Interviewer: A helix tyrosine stands out at this site, meeting the nanobody through both side chain and backbone. The target is dihydroorotate dehydrogenase from Planctomycetota.

Target sequence: MKSERVGMSQPLYKLLSKREWQQVLETQVLEGFGVDLVDGFIHLSTADQVKETARLYFSGREDLMLVSVDSSCLEDTLRWEESRAGALFPHVYGMIPMSAMLGAEKLPLGVGGEHEFAF

Starting nanobody: QGQLVESGGGLVQPGGSLRLSCADAGSFSDDTRYAWYRQAPGKERELVARIIIGDRLIYADFVKGRFTISRDNAKSTLYLQMNSLKPEDTAMYYCARTDIYNGEVEEYWGQGTRVTVSA

Co-folded model of the target and the binder:
């Protein structure tokens, strides 16, 4: 039970392949994959943003994991920067330790061809 | 399309300037990543400058403010303005575009334009 603070940070999300998630499990840290390495920071999404991220960049993928991240663990490295369509997206300039991760779950592809989110 | 064509290279004296151009026959968008790389004889290819998501710019340390990367979306053209050129800038300069297809990063290269800086 967290007793020091009344409020909780909203989760942030990362889309990874199952293979990428397995690598994170082995190393106990997320250092970035794919475009993260090109841009020099780890791309995260809010709950409101992650559906469009999946649709635009991961369409049709059947091997996705949705990783939830506690943003309160990222205070020194998290920046909100303009990205897609000028909207502010959460970017992590550094690594994300396993201790910052709230969970990971399979993200199934639905009948309509879009990924099915619980939220 | 995915054809990149560099131009603007040439022979220049130390302290001089050149502007390299890269025409991209493909569609420009705010999400497209572009970079300039260079390769001197006998050396590995190295990043010079990159435009990443949100039009943020990354420069290699050796640039030290001498080069400016920019893009003109109306002309589908990427530029590298090179000032205060030094003999060590002599290299083949390559334009590169990074696309994301189905969660995978793919990078396309042009044929290069030669820059020679000599007294």
């Amino acid at each position: 039970m967290k007793s020091e603070r009344v409020g909780m940070s909203q989760p942030l999300y990362k889309l990874l392949s199952k293979r990428e998630w397995q690598q994170v499990l082995e190393t106990q840290v997320l250092e970035g994959f794919g475009v993260d390495l090109v841009d020099g920071f780890i791309h995260l999404s809010t709950a409101d943003q992650v559906k469009e991220t999946a649709r635009l960049y991961f369409s049709g993928r059947e091997d996705l994991m949705l990783v939830s991240v506690d943003s309160s663990c990222l205070e020194d490295t998290l920046r909100w920067e303009e990205s897609r369509a000028g909207a502010l997206f959460p970017h992590v300039y550094g690594m994300i330790p396993m201790s910052a991760m709230l969970g990971a779950e399979k993200l199934p592809l639905g009948v309509g061809g879009e990924h099915e989110f619980a939220f | 399309q995915g054809q990149l064509v560099e131009s603007g290279g040439g022979l220049v004296q130390p302290g001089g300037s050149l502007r390299l151009s890269c025409a991209d026959a493909g569609s420009f968008s705010d999400d497209t990543r572009y970079a300039w790389y260079r390769q001197a004889p006998g050396k590995e290819r190295e990043l010079v400058a990159r435009i990443i998501i949100g039009d943020r710019l990354i420069y290699a340390d050796f640039v030290k403010g001498r080069f400016t990367i920019s893009r003109d979306n109306a002309k589908s053209t990427l530029y590298l303005q090179m000032n205060s050129l030094k003999p060590e800038d002599t290299a083949m300069y390559y334009c590169a575009r990074t696309d994301i297809y189905n969660g995978e990063v793919e990078e396309y290269w042009g044929q290069g334009t030669r820059v020679t800086v000599s007294a």

How do they meet?

Designer: That is target Tyr57, contacted by the binder's CDR1 and CDR3 loops, while CDR2 reaches from target Val38 to Glu81. Structures and outcomes here are all computed, not measured. Numbering is sequential along each chain, with no antibody scheme.

Interviewer: What does the binder variant p.Ile52Phe/p.Arg56Lys do?

Designer: Ile52 rests on target Asp39; Arg56 contacts target Phe41, salt-bridges Glu81 and hydrogen-bonds to Glu82's backbone. Predicted binding is greatly reduced. No reliable pose emerges, but phenylalanine may be too bulky, or lysine a poor substitute for arginine's flat guanidinium.

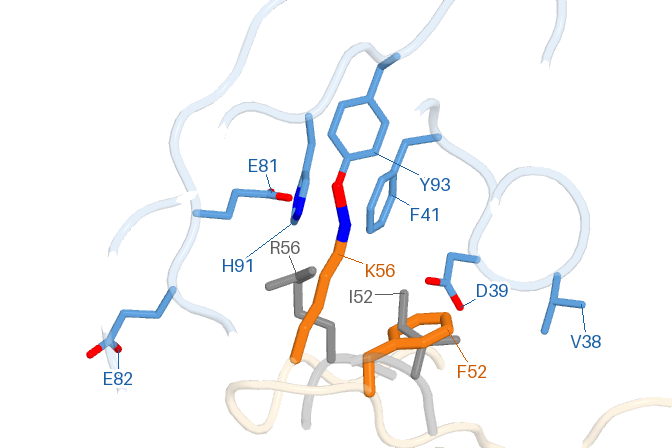
Binder p.Ile52Phe/p.Arg56Lys, with old side chains gray, new ones orange, and target residues including Asp39, Phe41 and Glu81 blue. In every panel, a dashed line is a polar contact in that particular model; the text follows the consensus of the predictions, so the two can differ.

Interviewer: And p.Arg50Trp/p.Gly103Ile?

Designer: Arg50 lies against target Val38, and Gly103 hydrogen-bonds with target Tyr57, backbone to backbone. The variant badly underperforms in silico. Its placement is uncertain; a branched side chain might obstruct that close backbone approach.

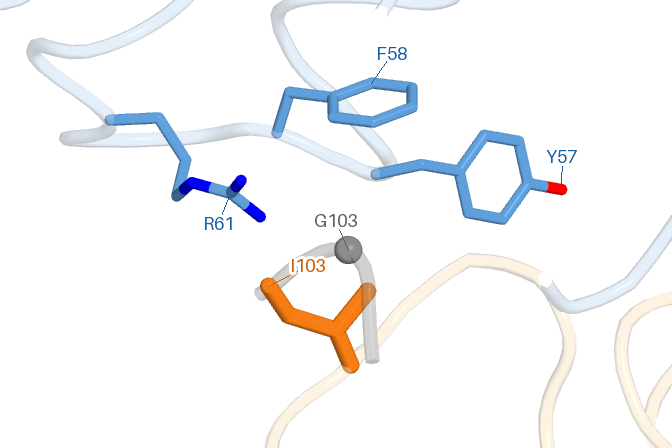
Binder p.Gly103Ile, overlaid on the earlier pose, with target Tyr57 and Phe58.

Interviewer: What about p.Arg50Met/p.Asn102Lys?

Designer: Besides Arg50, this replaces Asn102, which touches target Arg61 and hydrogen-bonds to it using its own backbone. The pair is predicted to weaken binding. The pose is unreliable, though lysine near Arg61 could bring charge repulsion.

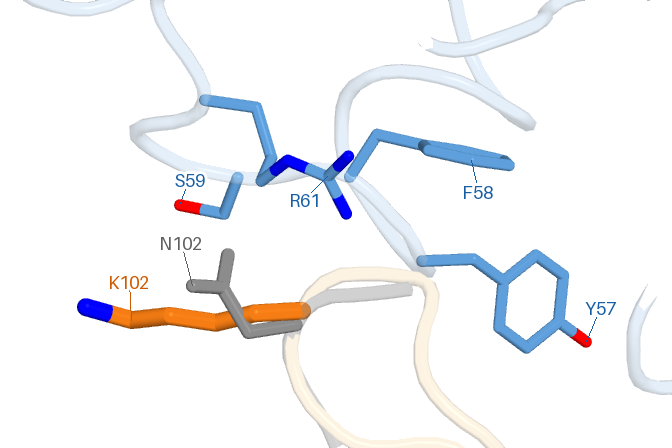
Binder p.Asn102Lys with target Ser59 and Arg61.

Interviewer: How does p.Arg33Lys/p.Arg50Tyr fare?

Designer: Arg33 salt-bridges target Asp39, beside Arg50's partner Val38. Predicted binding is sharply reduced, with no dependable pose. Lysine keeps the charge, so arginine's reach or shape may matter at either position.

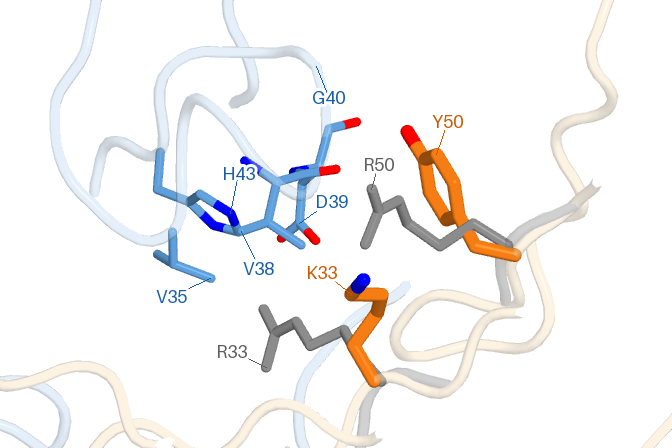
Binder p.Arg33Lys/p.Arg50Tyr, overlaid on the earlier pose, with target Val38 and Asp39.

Interviewer: And p.Asp31Phe/p.Arg50Ile?

Designer: Asp31 hydrogen-bonds to target Tyr57, while Arg50 meets target Val38. These mutations are predicted to weaken binding greatly. New contacts are unresolved, but phenylalanine's side chain cannot supply that hydrogen bond, which may contribute.

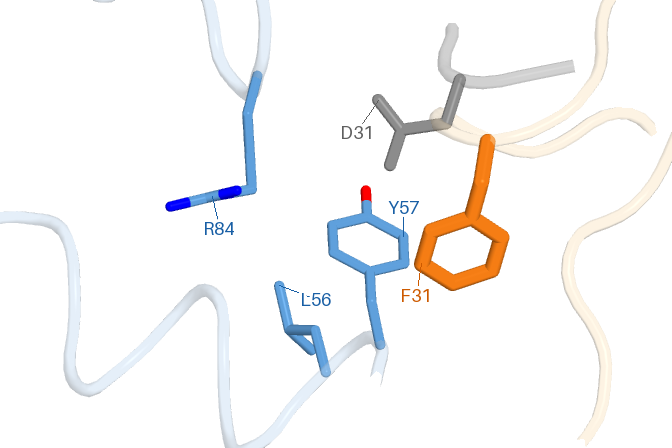
Binder p.Asp31Phe, overlaid on the earlier pose, with target Tyr57 and Arg84.

Interviewer: What happens with p.Ile52Tyr/p.Ile58Asn?

Designer: Ile52 sits against target Asp39, which Ile58 only grazes. The variant underperforms severely in silico and cannot be placed reliably. As with phenylalanine, a ring at 52 may crowd the site.

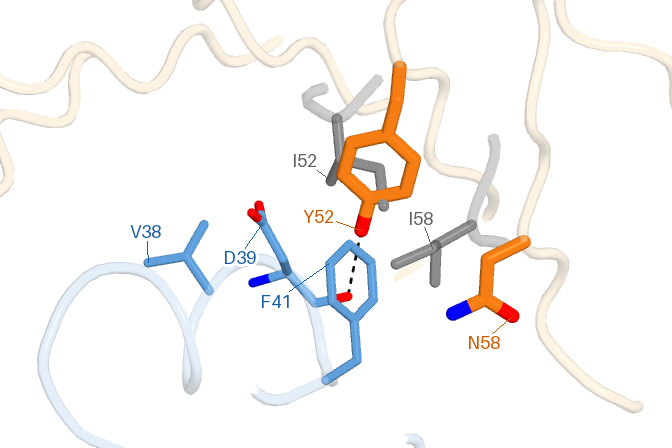
Binder p.Ile52Tyr/p.Ile58Asn with target Asp39 and Phe41.

Interviewer: And p.Arg50Val/p.Gly103Ile?

Designer: The original residues meet target Val38 and Tyr57's backbone, respectively. Predicted binding is much reduced, and the pose is unsettled. Small and large replacements at 50 fare alike alongside Ile103, so either mutation could be responsible.

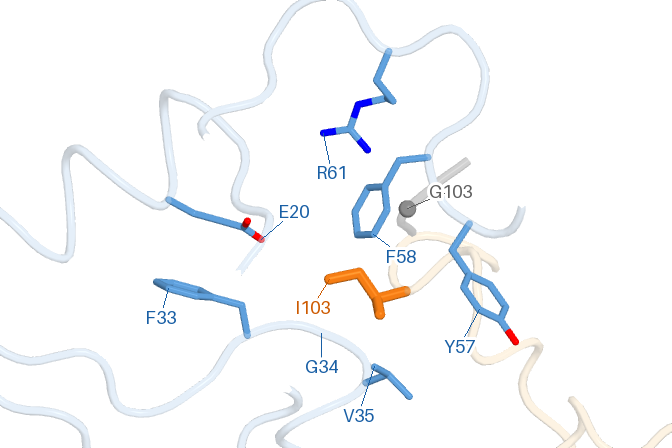
Binder p.Gly103Ile, overlaid on the earlier pose, with target Val35, Tyr57 and Arg61.

Interviewer: What about p.Tyr34Leu/p.Glu104Gly?

Designer: Binder Tyr34 has no consistent target contact, and Glu104 just brushes target Arg61. Predicted binding is improved, and both mutations enter the running best. Neither new residue steadily touches the target, but binder Asp31 now nestles against Tyr57, and binder Arg33 against Val38. The benefit may be indirect, through how the loops settle.

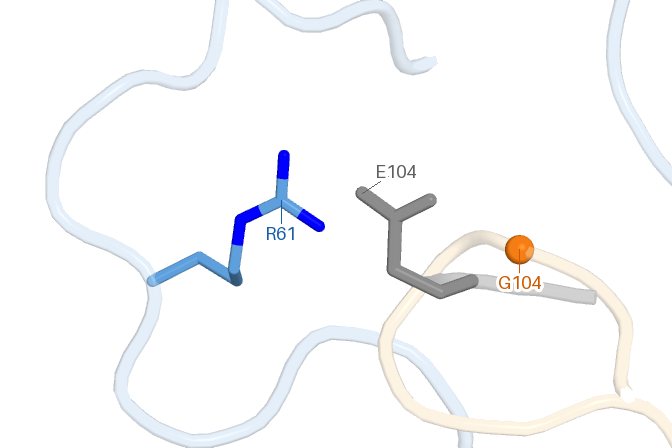
Binder p.Glu104Gly with target Arg61.

Interviewer: On that background, what does p.Ile53Tyr/p.Ile100Tyr do?

Designer: Ile53 contacts target Phe41 and Ser83; Ile100 contacts target Val35 and Tyr57. The pair is predicted to weaken binding substantially. Tyr53 trades Phe41 for target Arg84, hydrogen-bonding to its backbone, Tyr100 keeps the same partners, and binder Ile52 gains Phe41. These contacts don't explain the loss.

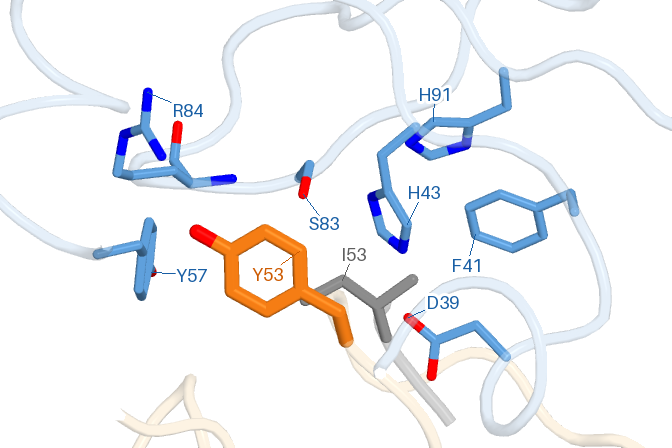
Binder p.Ile53Tyr with target Phe41, Ser83 and Arg84.

Interviewer: And p.Arg50Phe/p.Val105Lys?

Designer: Here Arg50 both touches target Val38 and hydrogen-bonds to its backbone; Val105 covers target Gly34 and Val35. Predicted binding is greatly reduced, without a trustworthy pose. Losing that bond or putting charge on a nonpolar patch could each be costly.

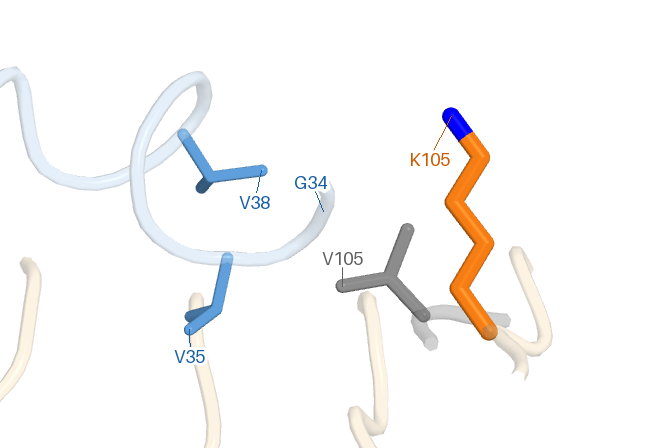
Binder p.Val105Lys, overlaid on the earlier pose, with target Gly34 and Val35.

Interviewer: How about p.Thr32Ser/p.Thr98Val?

Designer: Thr32 lacks a lasting target contact, and Thr98 skims target Val38. Predicted binding is essentially unchanged, as are those contacts, probably because these are mild, peripheral substitutions. Neither is kept.

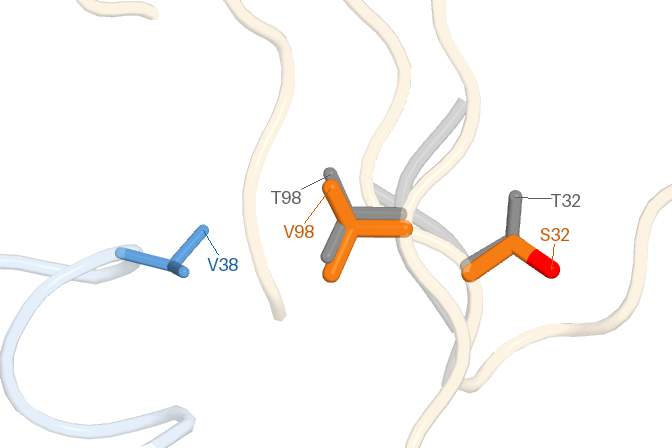
Binder p.Thr32Ser/p.Thr98Val with target Val38.

Interviewer: And p.Ile53Lys/p.Arg56Leu?

Designer: Ile53 lies on target Phe41 and Ser83, while Arg56 pairs with target Glu81. In silico, this underperforms the running best by far. The pose is doubtful, but leucine cannot form the salt bridge, and lysine may suit the aromatic neighbor poorly.

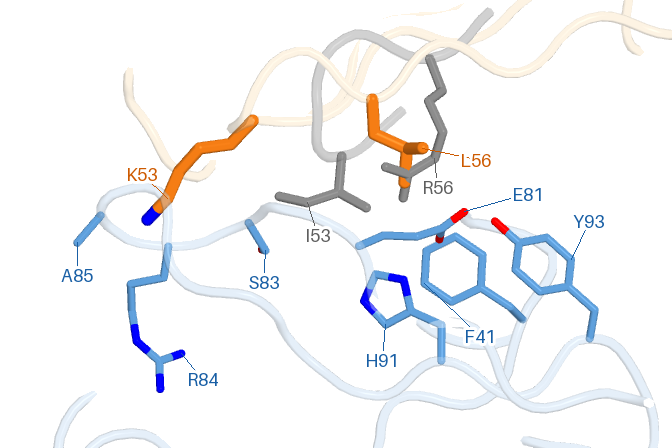
Binder p.Ile53Lys/p.Arg56Leu with target Phe41, Glu81 and Ser83.

Interviewer: What comes of p.Asp55Gly/p.Gly104Glu?

Designer: Neither Asp55 nor Gly104 steadily engages the target. Predicted binding is reduced. The restored Glu104 salt-bridges target Arg61, but binder Asp31 leaves Tyr57 for target Ala85's backbone, and binder Arg33 shifts its packing from Val38 to Val35 and Asp39. That rearrangement may cost more than the bridge provides.

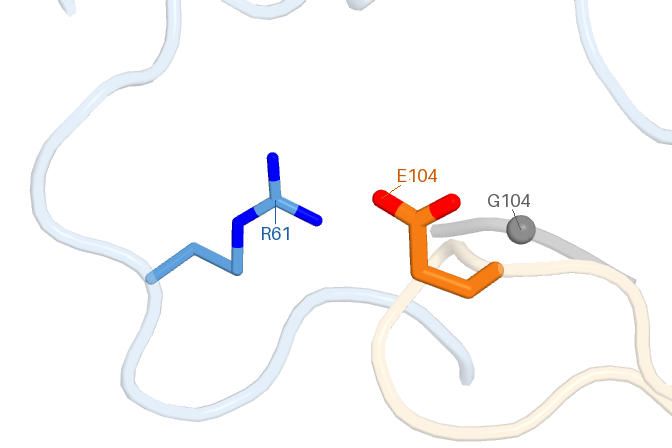
Binder p.Gly104Glu with target Arg61.

Interviewer: And p.Gly54Ala/p.Ile100Pro?

Designer: Gly54 hardly reaches target Glu82; Ile100 rests on target Val35 and Tyr57. The pair is predicted to strengthen binding greatly and joins the running best. Ala54 grazes target Glu82 and Ser83, Pro100 retains isoleucine's partners, and binder Arg33 gains Val35. Both substitutions restrict backbone motion and might preorganize the loops, though their contributions cannot be separated.

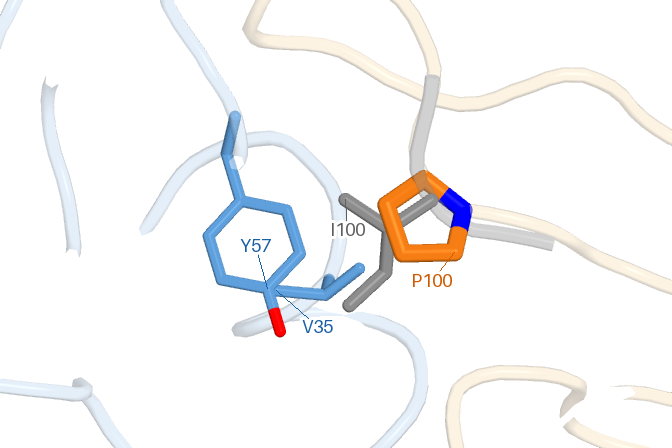
Binder p.Ile100Pro with target Val35 and Tyr57.

Interviewer: What about p.Pro100Leu/p.Asn102Asp?

Designer: Pro100 has those same partners, and Asn102's backbone bonds to target Arg61. Predicted binding is steeply reduced. The replacements keep these contacts, but binder Arg33 loses Val35. Proline's constraint may matter more than hydrophobic bulk, although aspartate could also contribute.

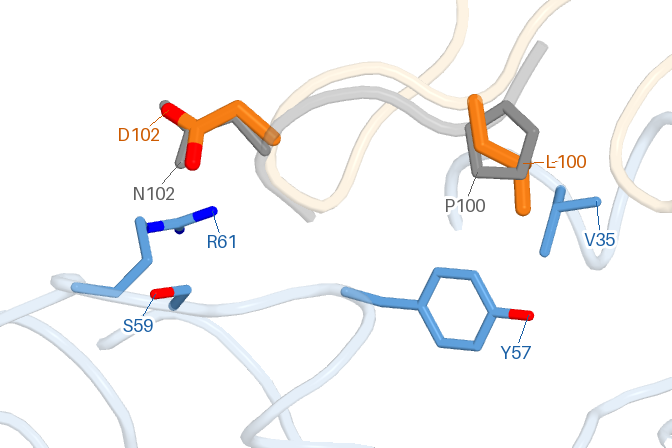
Binder p.Pro100Leu/p.Asn102Asp with target Val35, Tyr57 and Arg61.

Interviewer: And p.Asp31Leu/p.Ile53Asp?

Designer: Asp31 touches and hydrogen-bonds to target Tyr57; Ile53 leans on target Ser83. This variant heavily underperforms in silico. Leu31 keeps only the packing, Asp53 hydrogen-bonds to Ser83, binder Thr98 gains Val38, and binder Arg33 loses Val35. The new bond probably cannot repay the lost one and the cost of shielding a charge from water.

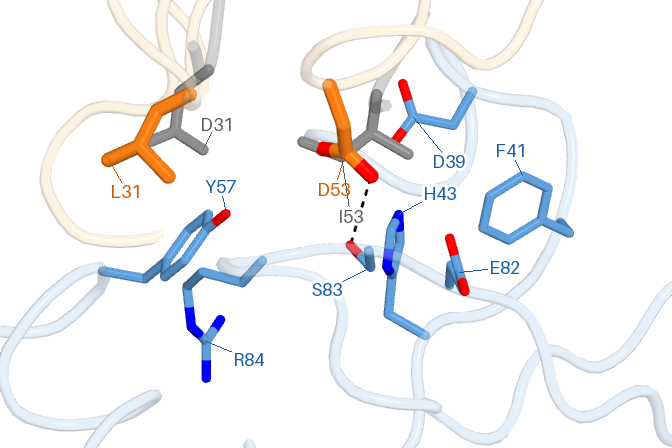
Binder p.Asp31Leu/p.Ile53Asp with target Tyr57 and Ser83.

Interviewer: How does p.Ile52His/p.Asn102Tyr fare?

Designer: Ile52 sits against target Asp39 and Phe41, and Asn102's backbone holds target Arg61. The mutations are predicted to weaken binding greatly, leaving the pose unclear. This again suggests that rings fit poorly at 52, though Tyr102 may share responsibility.

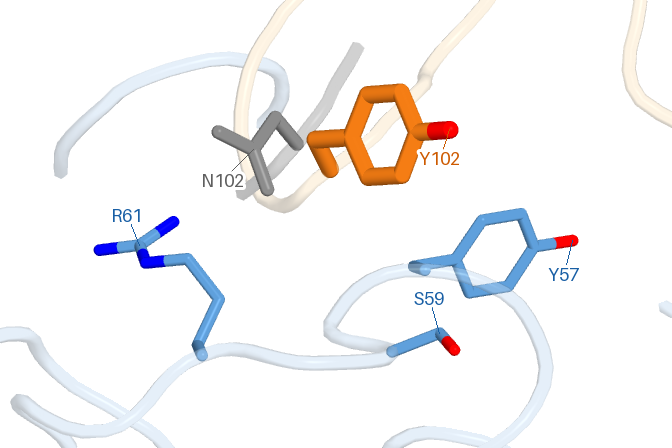
Binder p.Asn102Tyr with target Tyr57, Ser59 and Arg61.

Interviewer: Which design is best overall?

Designer: The one carrying p.Tyr34Leu/p.Gly54Ala/p.Ile100Pro/p.Glu104Gly, which far outperforms the start in silico and has a confidently modelled interface.

Its sequence: QGQLVESGGGLVQPGGSLRLSCADAGSFSDDTRLAWYRQAPGKERELVARIIIADRLIYADFVKGRFTISRDNAKSTLYLQMNSLKPEDTAMYYCARTDPYNGGVEEYWGQGTRVTVSA

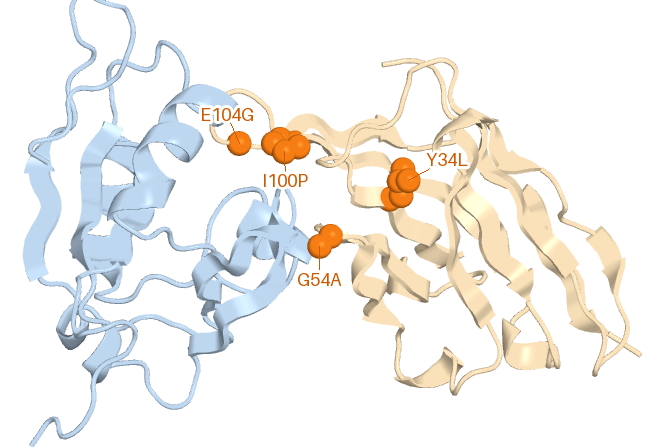
The final complex, with the target pale blue, the binder pale orange, and side chains differing from the start as orange spheres.

Interviewer: What does this target want from a binder?

Designer: The predictions favor binder arginines at 33 and 56 for target Asp39 and Glu81, and at 50 for Val38 and its backbone. Around target Tyr57, they favor a hydrogen-bonding aspartate at 31, proline at 100 and glycine at 103, with binder Asn102's backbone meeting Arg61. Aliphatic side chains suit the rest: Ile52 against target Asp39 and Phe41, Ile53 against Ser83, and Val105 against Gly34 and Val35. Binder Leu34, Ala54 and Gly104 accompany the predicted gains, perhaps by shaping the loops.

They disfavor replacing those arginines, placing rings at 52, adding bulk at 103, or putting charge at 53 or 105. Because the mutations all come in pairs, each single-position preference remains an inference.